Nanobody design against the phosphocarrier protein HPr

The target is HPr from Bacillales, a small protein that relays phosphoryl groups during bacterial sugar uptake. The site pairs a hydrophobic, methionine-bearing helix with neighboring polar strands and loops.

Target sequence: MQKTFKITAPEGLHARPATQLVSAVNSLDADIQLIHGSKSANLKSIMGVMAQAVPHGAVVTVTAEGADAEKAIEKVTEVFVSQSLGEETE

Starting nanobody: QVQLVESGGGLVQAGGSLRLSCAASGFTISNSNVGWYRQAPGKQRELVAAILKRGRPVYGDSVKGRFTISRGNAKNTVYLQMNSLSVEDTAVYYCARETEEKNPTGGRKYYEYWGQGTQVTVSS

Predicted starting complex, target first:
């Protein structure tokens, strides 16, 4: 499963947004990746997410595979919207 | 067996400095993301700094400009230099290793290994 988001957070996906995303999914039984361009990071890794340095205005894809894949996409979408980090795209 | 052993904690005056060490065994530190977290009483554990397997450092917002992470590959050890310490830096500091493994079904598993922690106490 996957969804695509455009980053609206003024400082991109740095430490605080990274922590919020990871916390939402870290207990789920799914392989969850954050893809920006040719790079991917495990969305359960704060270190990996911060290292992507995803900027404001970037387009990212979140993929999820596993038993909780649908819940993972739902939780990620909820965080993006509620914390004003990004907007779902087509 | 993966092990991470922290050292270098202790009591230090505000404005002072400490250097933490994380000696690793069971893996090569240059092949993993390795970093430092801290947890103060009654607070959630937070990322302080990390050094990625390609050598790029990453810092939490509260420590940028004051802390420096580095690694000594010959000693398989990760270091955290902490400068300009304040009472808000008082916490147990944990070394952690992140790794990712593909399972046979093509999925990915994330594993995190933690040391036992070292206490840092900053007095005013």
């Amino acid at each position: 499963m996957q969804k695509t988001f455009k980053i609206t957070a003024p400082e991109g996906l740095h430490a605080r947004p990274a922590t919020q995303l990871v916390s939402a999914v870290n207990s789920l039984d799914a392989d969850i990746q954050l893809i920006h361009g040719s790079k991917s990071a495990n969305l359960k890794s704060i270190m990996g997410v911060m290292a992507q340095a995803v900027p404001h205005g970037a387009v990212v894809t979140v993929t999820a595979e596993g038993a909780d894949a649908e819940k993972a996409i739902e939780k990620v979408t909820e965080v993006f919207v509620s914390q004003s980090l990004g907007e779902e795209t087509e | 067996q993966v092990q991470l052993v922290e050292s270098g904690g202790g009591l230090v005056q505000a404005g002072g400095s400490l250097r933490l060490s994380c000696a690793a065994s069971g893996f090569t530190i240059s092949n993993s993301n390795v970093g430092w977290y801290r947890q103060a009483p009654g607070k959630q554990r937070e990322l302080v700094a990390a050094i990625l397997k390609r050598g790029r450092p990453v810092y939490g917002d509260s420590v940028k400009g004051r802390f420096t992470i580095s690694r000594g590959n010959a000693k398989n050890t990760v270091y955290l230099q902490m400068n300009s310490l304040s009472v808000e830096d008082t916490a147990v500091y944990y070394c952690a290793r992140e790794t990712e493994e593909k399972n046979p079904t093509g999925g990915r598993k994330y594993y995190e290994y933690w040391g036992q922690g070292t206490q840092v106490t900053v007095s005013s």

All structures here are computed, and every change in binding is a prediction drawn from the modelled interface, with nothing measured. Residues are numbered sequentially along each chain, without an antibody numbering scheme.

At the start, binder Tyr37, Leu47, Ala50, Leu52, Arg56 and Val58 cover the target's helical patch of Ile46, Met47, Met50 and Ala51. The binder's CDR3 loop reaches across to target Asp31, Gln33, Asn42, Lys44 and Ser45. Every swap is made in the binder.

1. The first swap is lysine 109 to tyrosine, at a CDR3 position with no lasting target contact. Computed binding stays about level, and the starting design remains the running best. The tyrosine only grazes target Asp29, probably too little to matter.

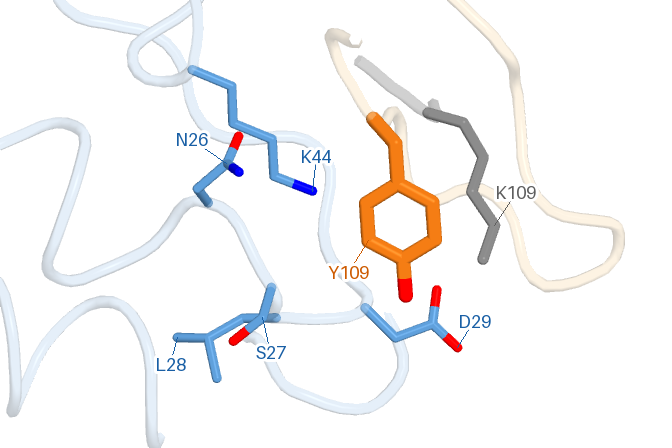
Lysine 109 to tyrosine near target Asp29 and Lys44, with the old binder overlaid on the new pose, the old side chain gray, the new one orange and target residues blue. In every panel, a dashed line is a polar contact in that particular model; the text follows the consensus of the predictions, so the two can differ.

2. This trial changes asparagine 33 to glutamate in CDR1, where the asparagine brushes target Ser45 and Met47. The swap is predicted to destabilize the complex and is dropped. The variant cannot be placed reliably, so its contacts are unknown. A negative charge may be unwelcome beside the hydrophobic patch.

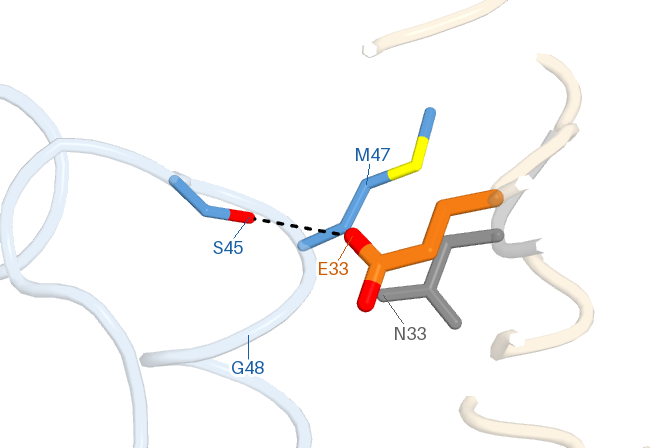
Asparagine 33 to glutamate, with target Ser45, Met47 and Gly48.

3. Three swaps come together: asparagine 33 to glutamate, glutamate 98 to alanine and arginine 108 to tyrosine. In CDR3, Glu98 hydrogen-bonds to target Ser45 and rests against Met47, while binder Arg108 lies on target Asp31 and Gln33, bonding to Asp31 through its backbone. Predicted affinity decreases sharply, and none is kept. No dependable binding arrangement emerges. The loss exceeds that in trial 2, suggesting that at least one CDR3 swap adds a cost.

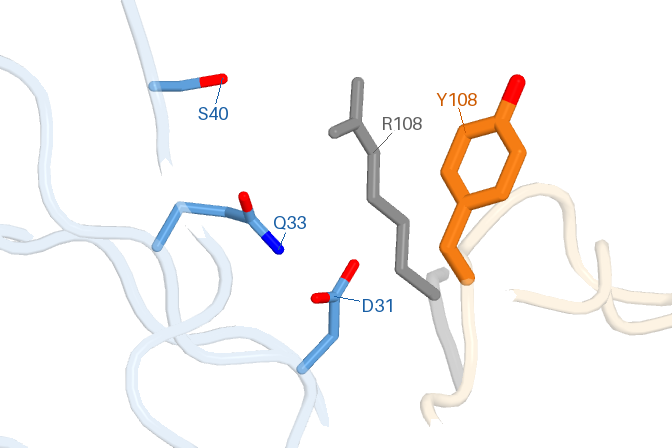
Arginine 108 to tyrosine, overlaid on the earlier pose, with target Asp31, Gln33 and Ser40.

4. Next is valine 58 to alanine in CDR2, where the valine sits against target Met50 and Ala51. The variant comes out ahead in the prediction and becomes the running best. Alanine keeps both contacts. Binder Asn33 now settles against target Met47, and binder Glu98 gains a hydrogen bond to the backbone of target Ile46. Packing is lost between binder Tyr37 and target Met47, and between binder Arg108 and target Asp31. The smaller side chain may let the helix seat more comfortably.

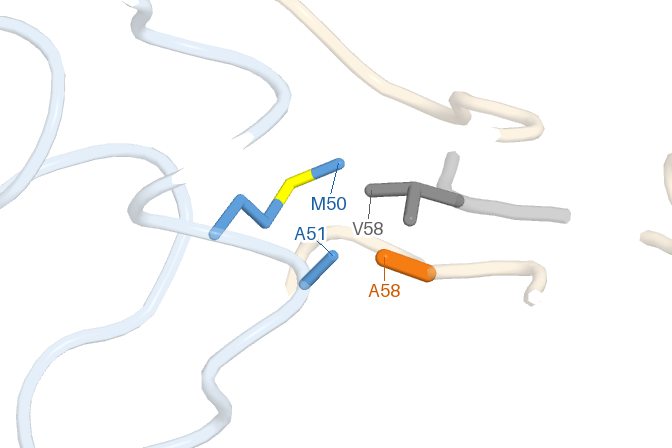
Valine 58 to alanine, with target Met50 and Ala51.

5. The same position, still against target Met50 and Ala51, goes from alanine 58 to methionine. Computed binding goes down, so alanine stays. The variant's placement is uncertain, but the result fits a space that favors a small side chain.

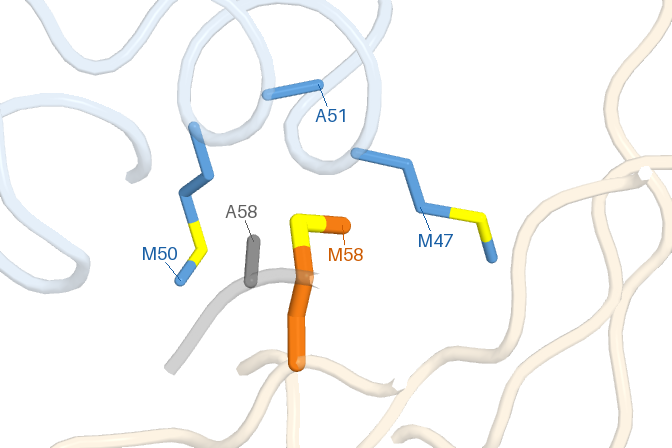
Alanine 58 to methionine, with target Met47, Met50 and Ala51.

6. Swapping leucine 52 to threonine shortens a CDR2 side chain that lies on target Met47 and Ala51. Predicted affinity is essentially unchanged, and leucine is retained. Threonine only skims those residues, while binder Arg56 gains contact with target Ala51 and binder Asp61 hydrogen-bonds to target His14. These gains may offset the looser packing.

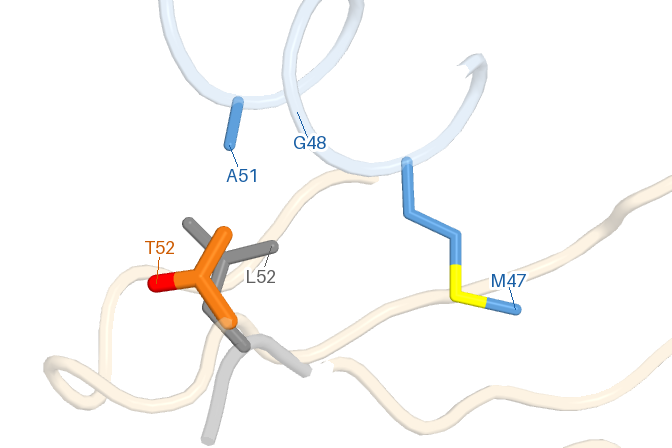
Leucine 52 to threonine, with target Met47, Gly48 and Ala51.

7. This trial combines arginine 56 to leucine, alanine 58 to phenylalanine and glutamate 98 to serine. The arginine sits near the like charge of target Lys39, and the alanine meets target Met50 and Ala51. The glutamate hydrogen-bonds to target Ser45 and the backbone of Ile46 and Met47. The set is predicted to diminish binding greatly and is discarded. No trustworthy arrangement is found. Crowding at position 58 and loss of the glutamate's bonds are both plausible causes, but the trial cannot separate the three swaps.

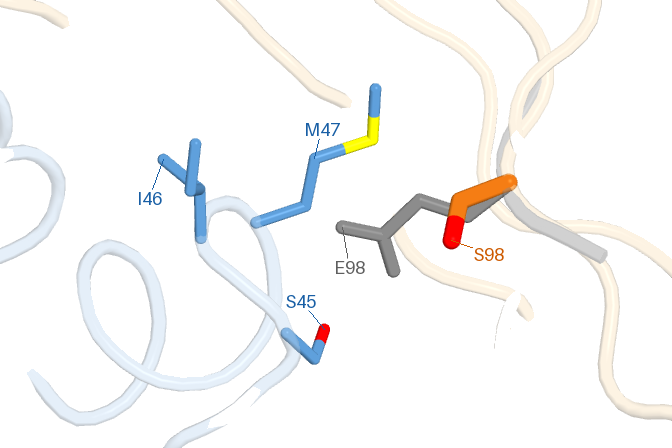
Glutamate 98 to serine, overlaid on the earlier pose, with target Ser45, Ile46 and Met47.

8. The swap is tyrosine 110 to valine in CDR3, where the ring rests on target Asn42, Lys44 and Ser45. It is predicted to stabilize the complex and joins the running best. Valine keeps the contacts with target Lys44 and Ser45. Binder Arg108 gains packing and a salt bridge with target Asp31, plus a backbone-to-backbone hydrogen bond with target Ala30. Removing the ring probably lets the loop fit the acidic edge of the site more closely.

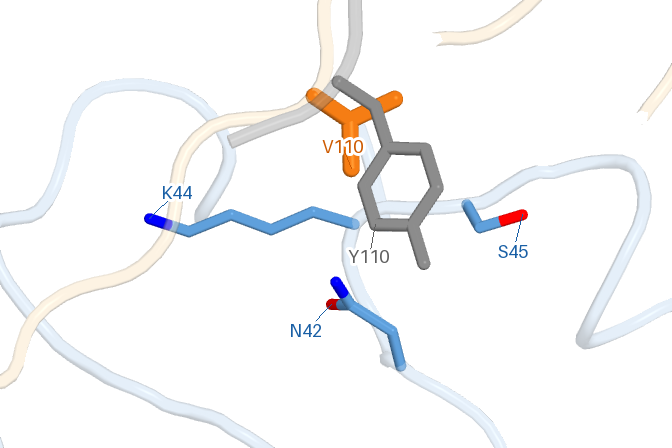
Tyrosine 110 to valine, with target Asn42, Lys44 and Ser45.

9. Changing threonine 105 to arginine replaces a CDR3 residue that hydrogen-bonds to target Asp29. The prediction shows little difference, and threonine stays. Arginine lies against that aspartate and forms a salt bridge, but binder Arg108 loses its backbone hydrogen bonds to target Ala30 and Lys44. The gain and losses appear to cancel.

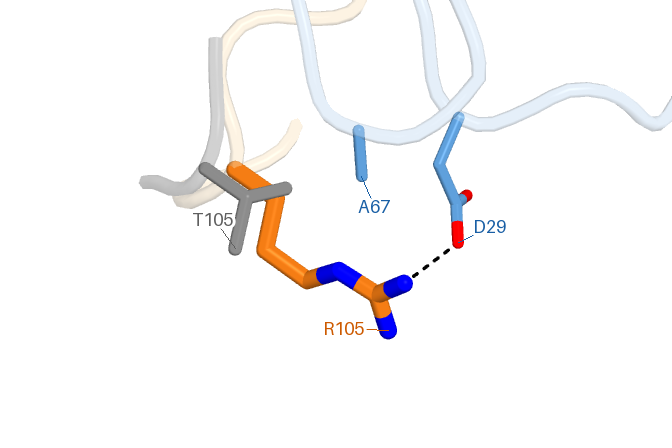
Threonine 105 to arginine, with target Asp29 and Ala67.

10. Also in CDR3, lysine 102 to arginine alters a residue in glancing contact with target Asp31. Computed binding holds steady, leaving the running best as it is. Arginine finds no consistent partner, which suggests that this position contributes little.

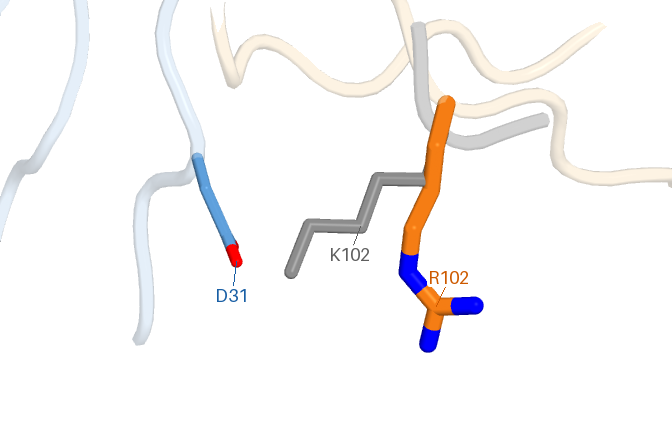
Lysine 102 to arginine, with target Asp31.

11. The next swap is arginine 108 to glutamine. The arginine has a salt bridge with target Asp31 and backbone hydrogen bonds to target Ala30 and Lys44. The variant comes out about even in the prediction and is not adopted. Glutamine hydrogen-bonds to target Asp31 and Asn42, still lies against Asp31 and keeps the bond to Lys44. Neutral polar contacts can apparently stand in for the salt bridge.

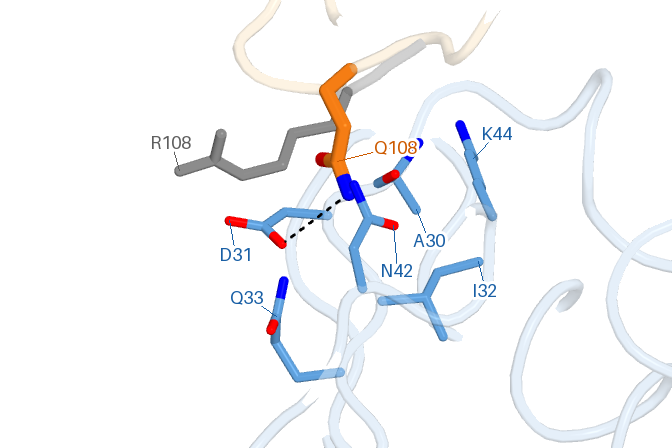
Arginine 108 to glutamine, with target Ala30, Asp31, Asn42 and Lys44.

12. Swapping glycine 106 to methionine adds a side chain where CDR3 lightly meets target Ala30, Asp31 and Glu65. Predicted affinity hardly moves, so glycine remains. Methionine rests on target Asp29 and makes a backbone hydrogen bond to target Lys44, while binder Arg108 gains bonds to target Gln33 and Asn42 but loses the one to Ala30. Binder Asn103 and Thr105 lose their bonds to target Asp29. The loop seems to trade one set of contacts for a comparable one.

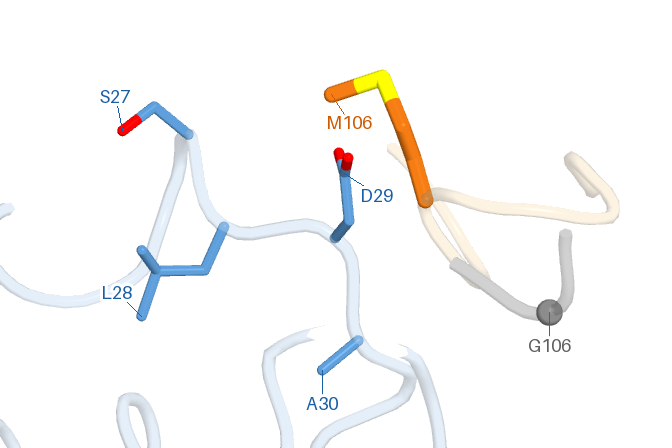
Glycine 106 to methionine, with the old binder overlaid on the new pose, near target Ser27, Leu28, Asp29 and Ala30.

13. This trial changes alanine 50 to glutamate in CDR2, where the methyl group meets target Met47. Computed binding goes down steeply, and the swap is rejected. The nanobody shifts, leaving the glutamate just brushing target Ala51. Binder Leu47 comes off target Ile46 and Met47, and binder Asn33 also leaves that methionine. New contacts, from binder Tyr37 to target Met47 and Met50 and from binder Gln44 to target Glu11, do not compensate. The hydrophobic patch probably cannot accommodate a larger, charged group here.

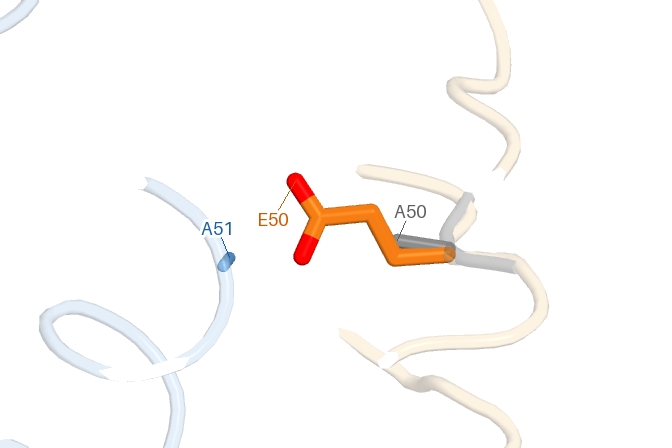
Alanine 50 to glutamate, with the old binder overlaid on the new pose, near target Ala51.

14. The swap is leucine 52 to phenylalanine, at the position lying on target Met47 and Ala51. The variant comes out far behind in the prediction, so leucine stays. The ring contacts both residues, and binder Tyr37 regains target Met47. However, binder Asn33 loses target Met47, binder Ala58 loses target Ala51, and binder Glu98 loses its bond to the backbone of target Ile46. Since the smaller threonine is tolerated, the ring's bulk likely pushes its neighbors out of place.

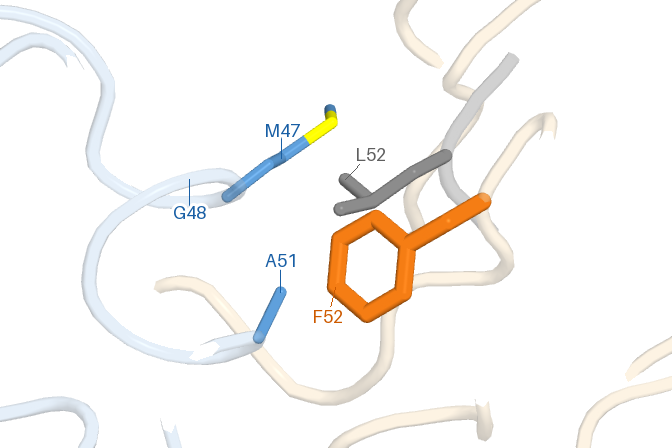
Leucine 52 to phenylalanine, with target Met47, Gly48 and Ala51.

15. Three swaps are made at once: valine 34 to methionine in CDR1, and asparagine 103 to leucine and glutamate 112 to isoleucine in CDR3. The valine grazes target Met47, the asparagine hydrogen-bonds to target Asp29, and the glutamate has no regular target partner. The combination is predicted to boost binding, and all three enter the running best. Binder Met34 and Leu103 only skim target Met47 and Asp29, respectively, and binder Ile112 makes no lasting contact. Binder Asn33 loses its packing on target Met47, and binder Glu98 its bonds to the backbone of target Ile46 and Met47. The contacts do not explain the gain, and no single swap can be credited.

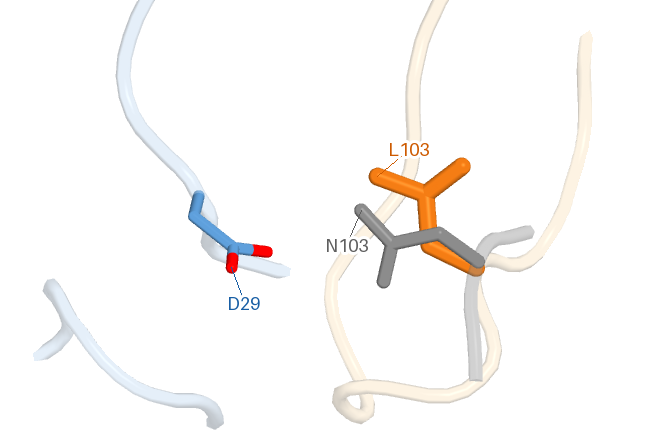
Asparagine 103 to leucine, with target Asp29.

16. Changing arginine 108 to glycine removes the side chain paired with target Asp31, at a residue whose backbone bonds to target Ala30 and Lys44. Predicted affinity decreases, and arginine is kept. Glycine retains only the bond to target Lys44, although binder Asn33 regains target Met47. Taken with the glutamine result, this suggests that the position benefits from a side chain able to engage target Asp31. Glycine may also loosen the loop.

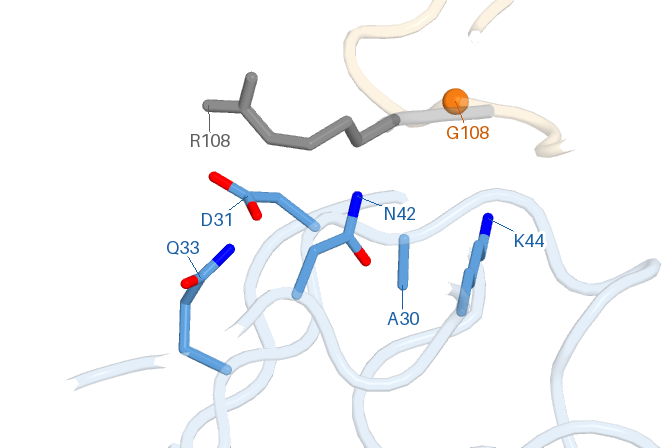
Arginine 108 to glycine, with target Ala30, Asp31 and Lys44.

The best design overall is the one from trial 15. It carries valine 34 to methionine, valine 58 to alanine, asparagine 103 to leucine, tyrosine 110 to valine and glutamate 112 to isoleucine. It comes out far ahead of the start in the prediction, with moderate confidence in its modelled interface.

Final nanobody: QVQLVESGGGLVQAGGSLRLSCAASGFTISNSNMGWYRQAPGKQRELVAAILKRGRPAYGDSVKGRFTISRGNAKNTVYLQMNSLSVEDTAVYYCARETEEKLPTGGRKVYIYWGQGTQVTVSS

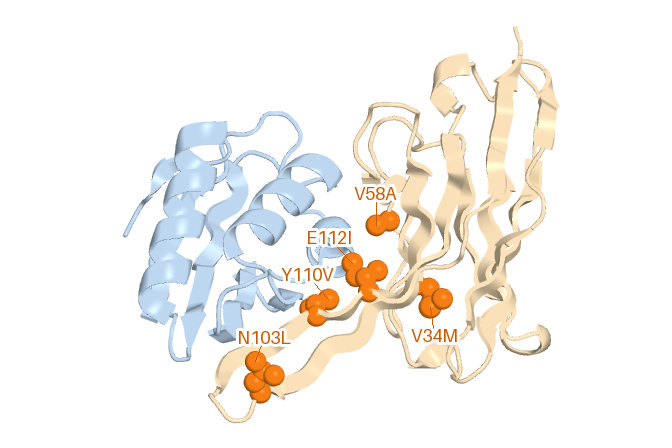
The whole final complex, with the target pale blue, the binder pale orange and side chains that differ from the start shown as orange spheres.

Against this target, the predictions favor a compact hydrophobic surface over the helix bearing Ile46, Met47, Met50 and Ala51. Binder Leu47, Ala50, Leu52 and Ala58 supply it, with small side chains preferred at 50 and 58 and a moderate size at 52. Beside it, binder Glu98 hydrogen-bonds to target Ser45 and looks worth keeping, although it is never swapped alone. Binder Asp61 adds a hydrogen bond to target His14, despite lying near the like charge of target Glu11.

On the polar side, the predictions favor valine over tyrosine at binder position 110, against target Lys44, and arginine or glutamine at 108 to engage target Asp31. Threonine or arginine at binder position 105 serves target Asp29 about equally, so an added salt bridge does not guarantee a predicted gain. The changes to avoid in the binder are glutamate at 33 or 50, a bulky ring at 52, a large side chain at 58 and loss of the side chain at 108.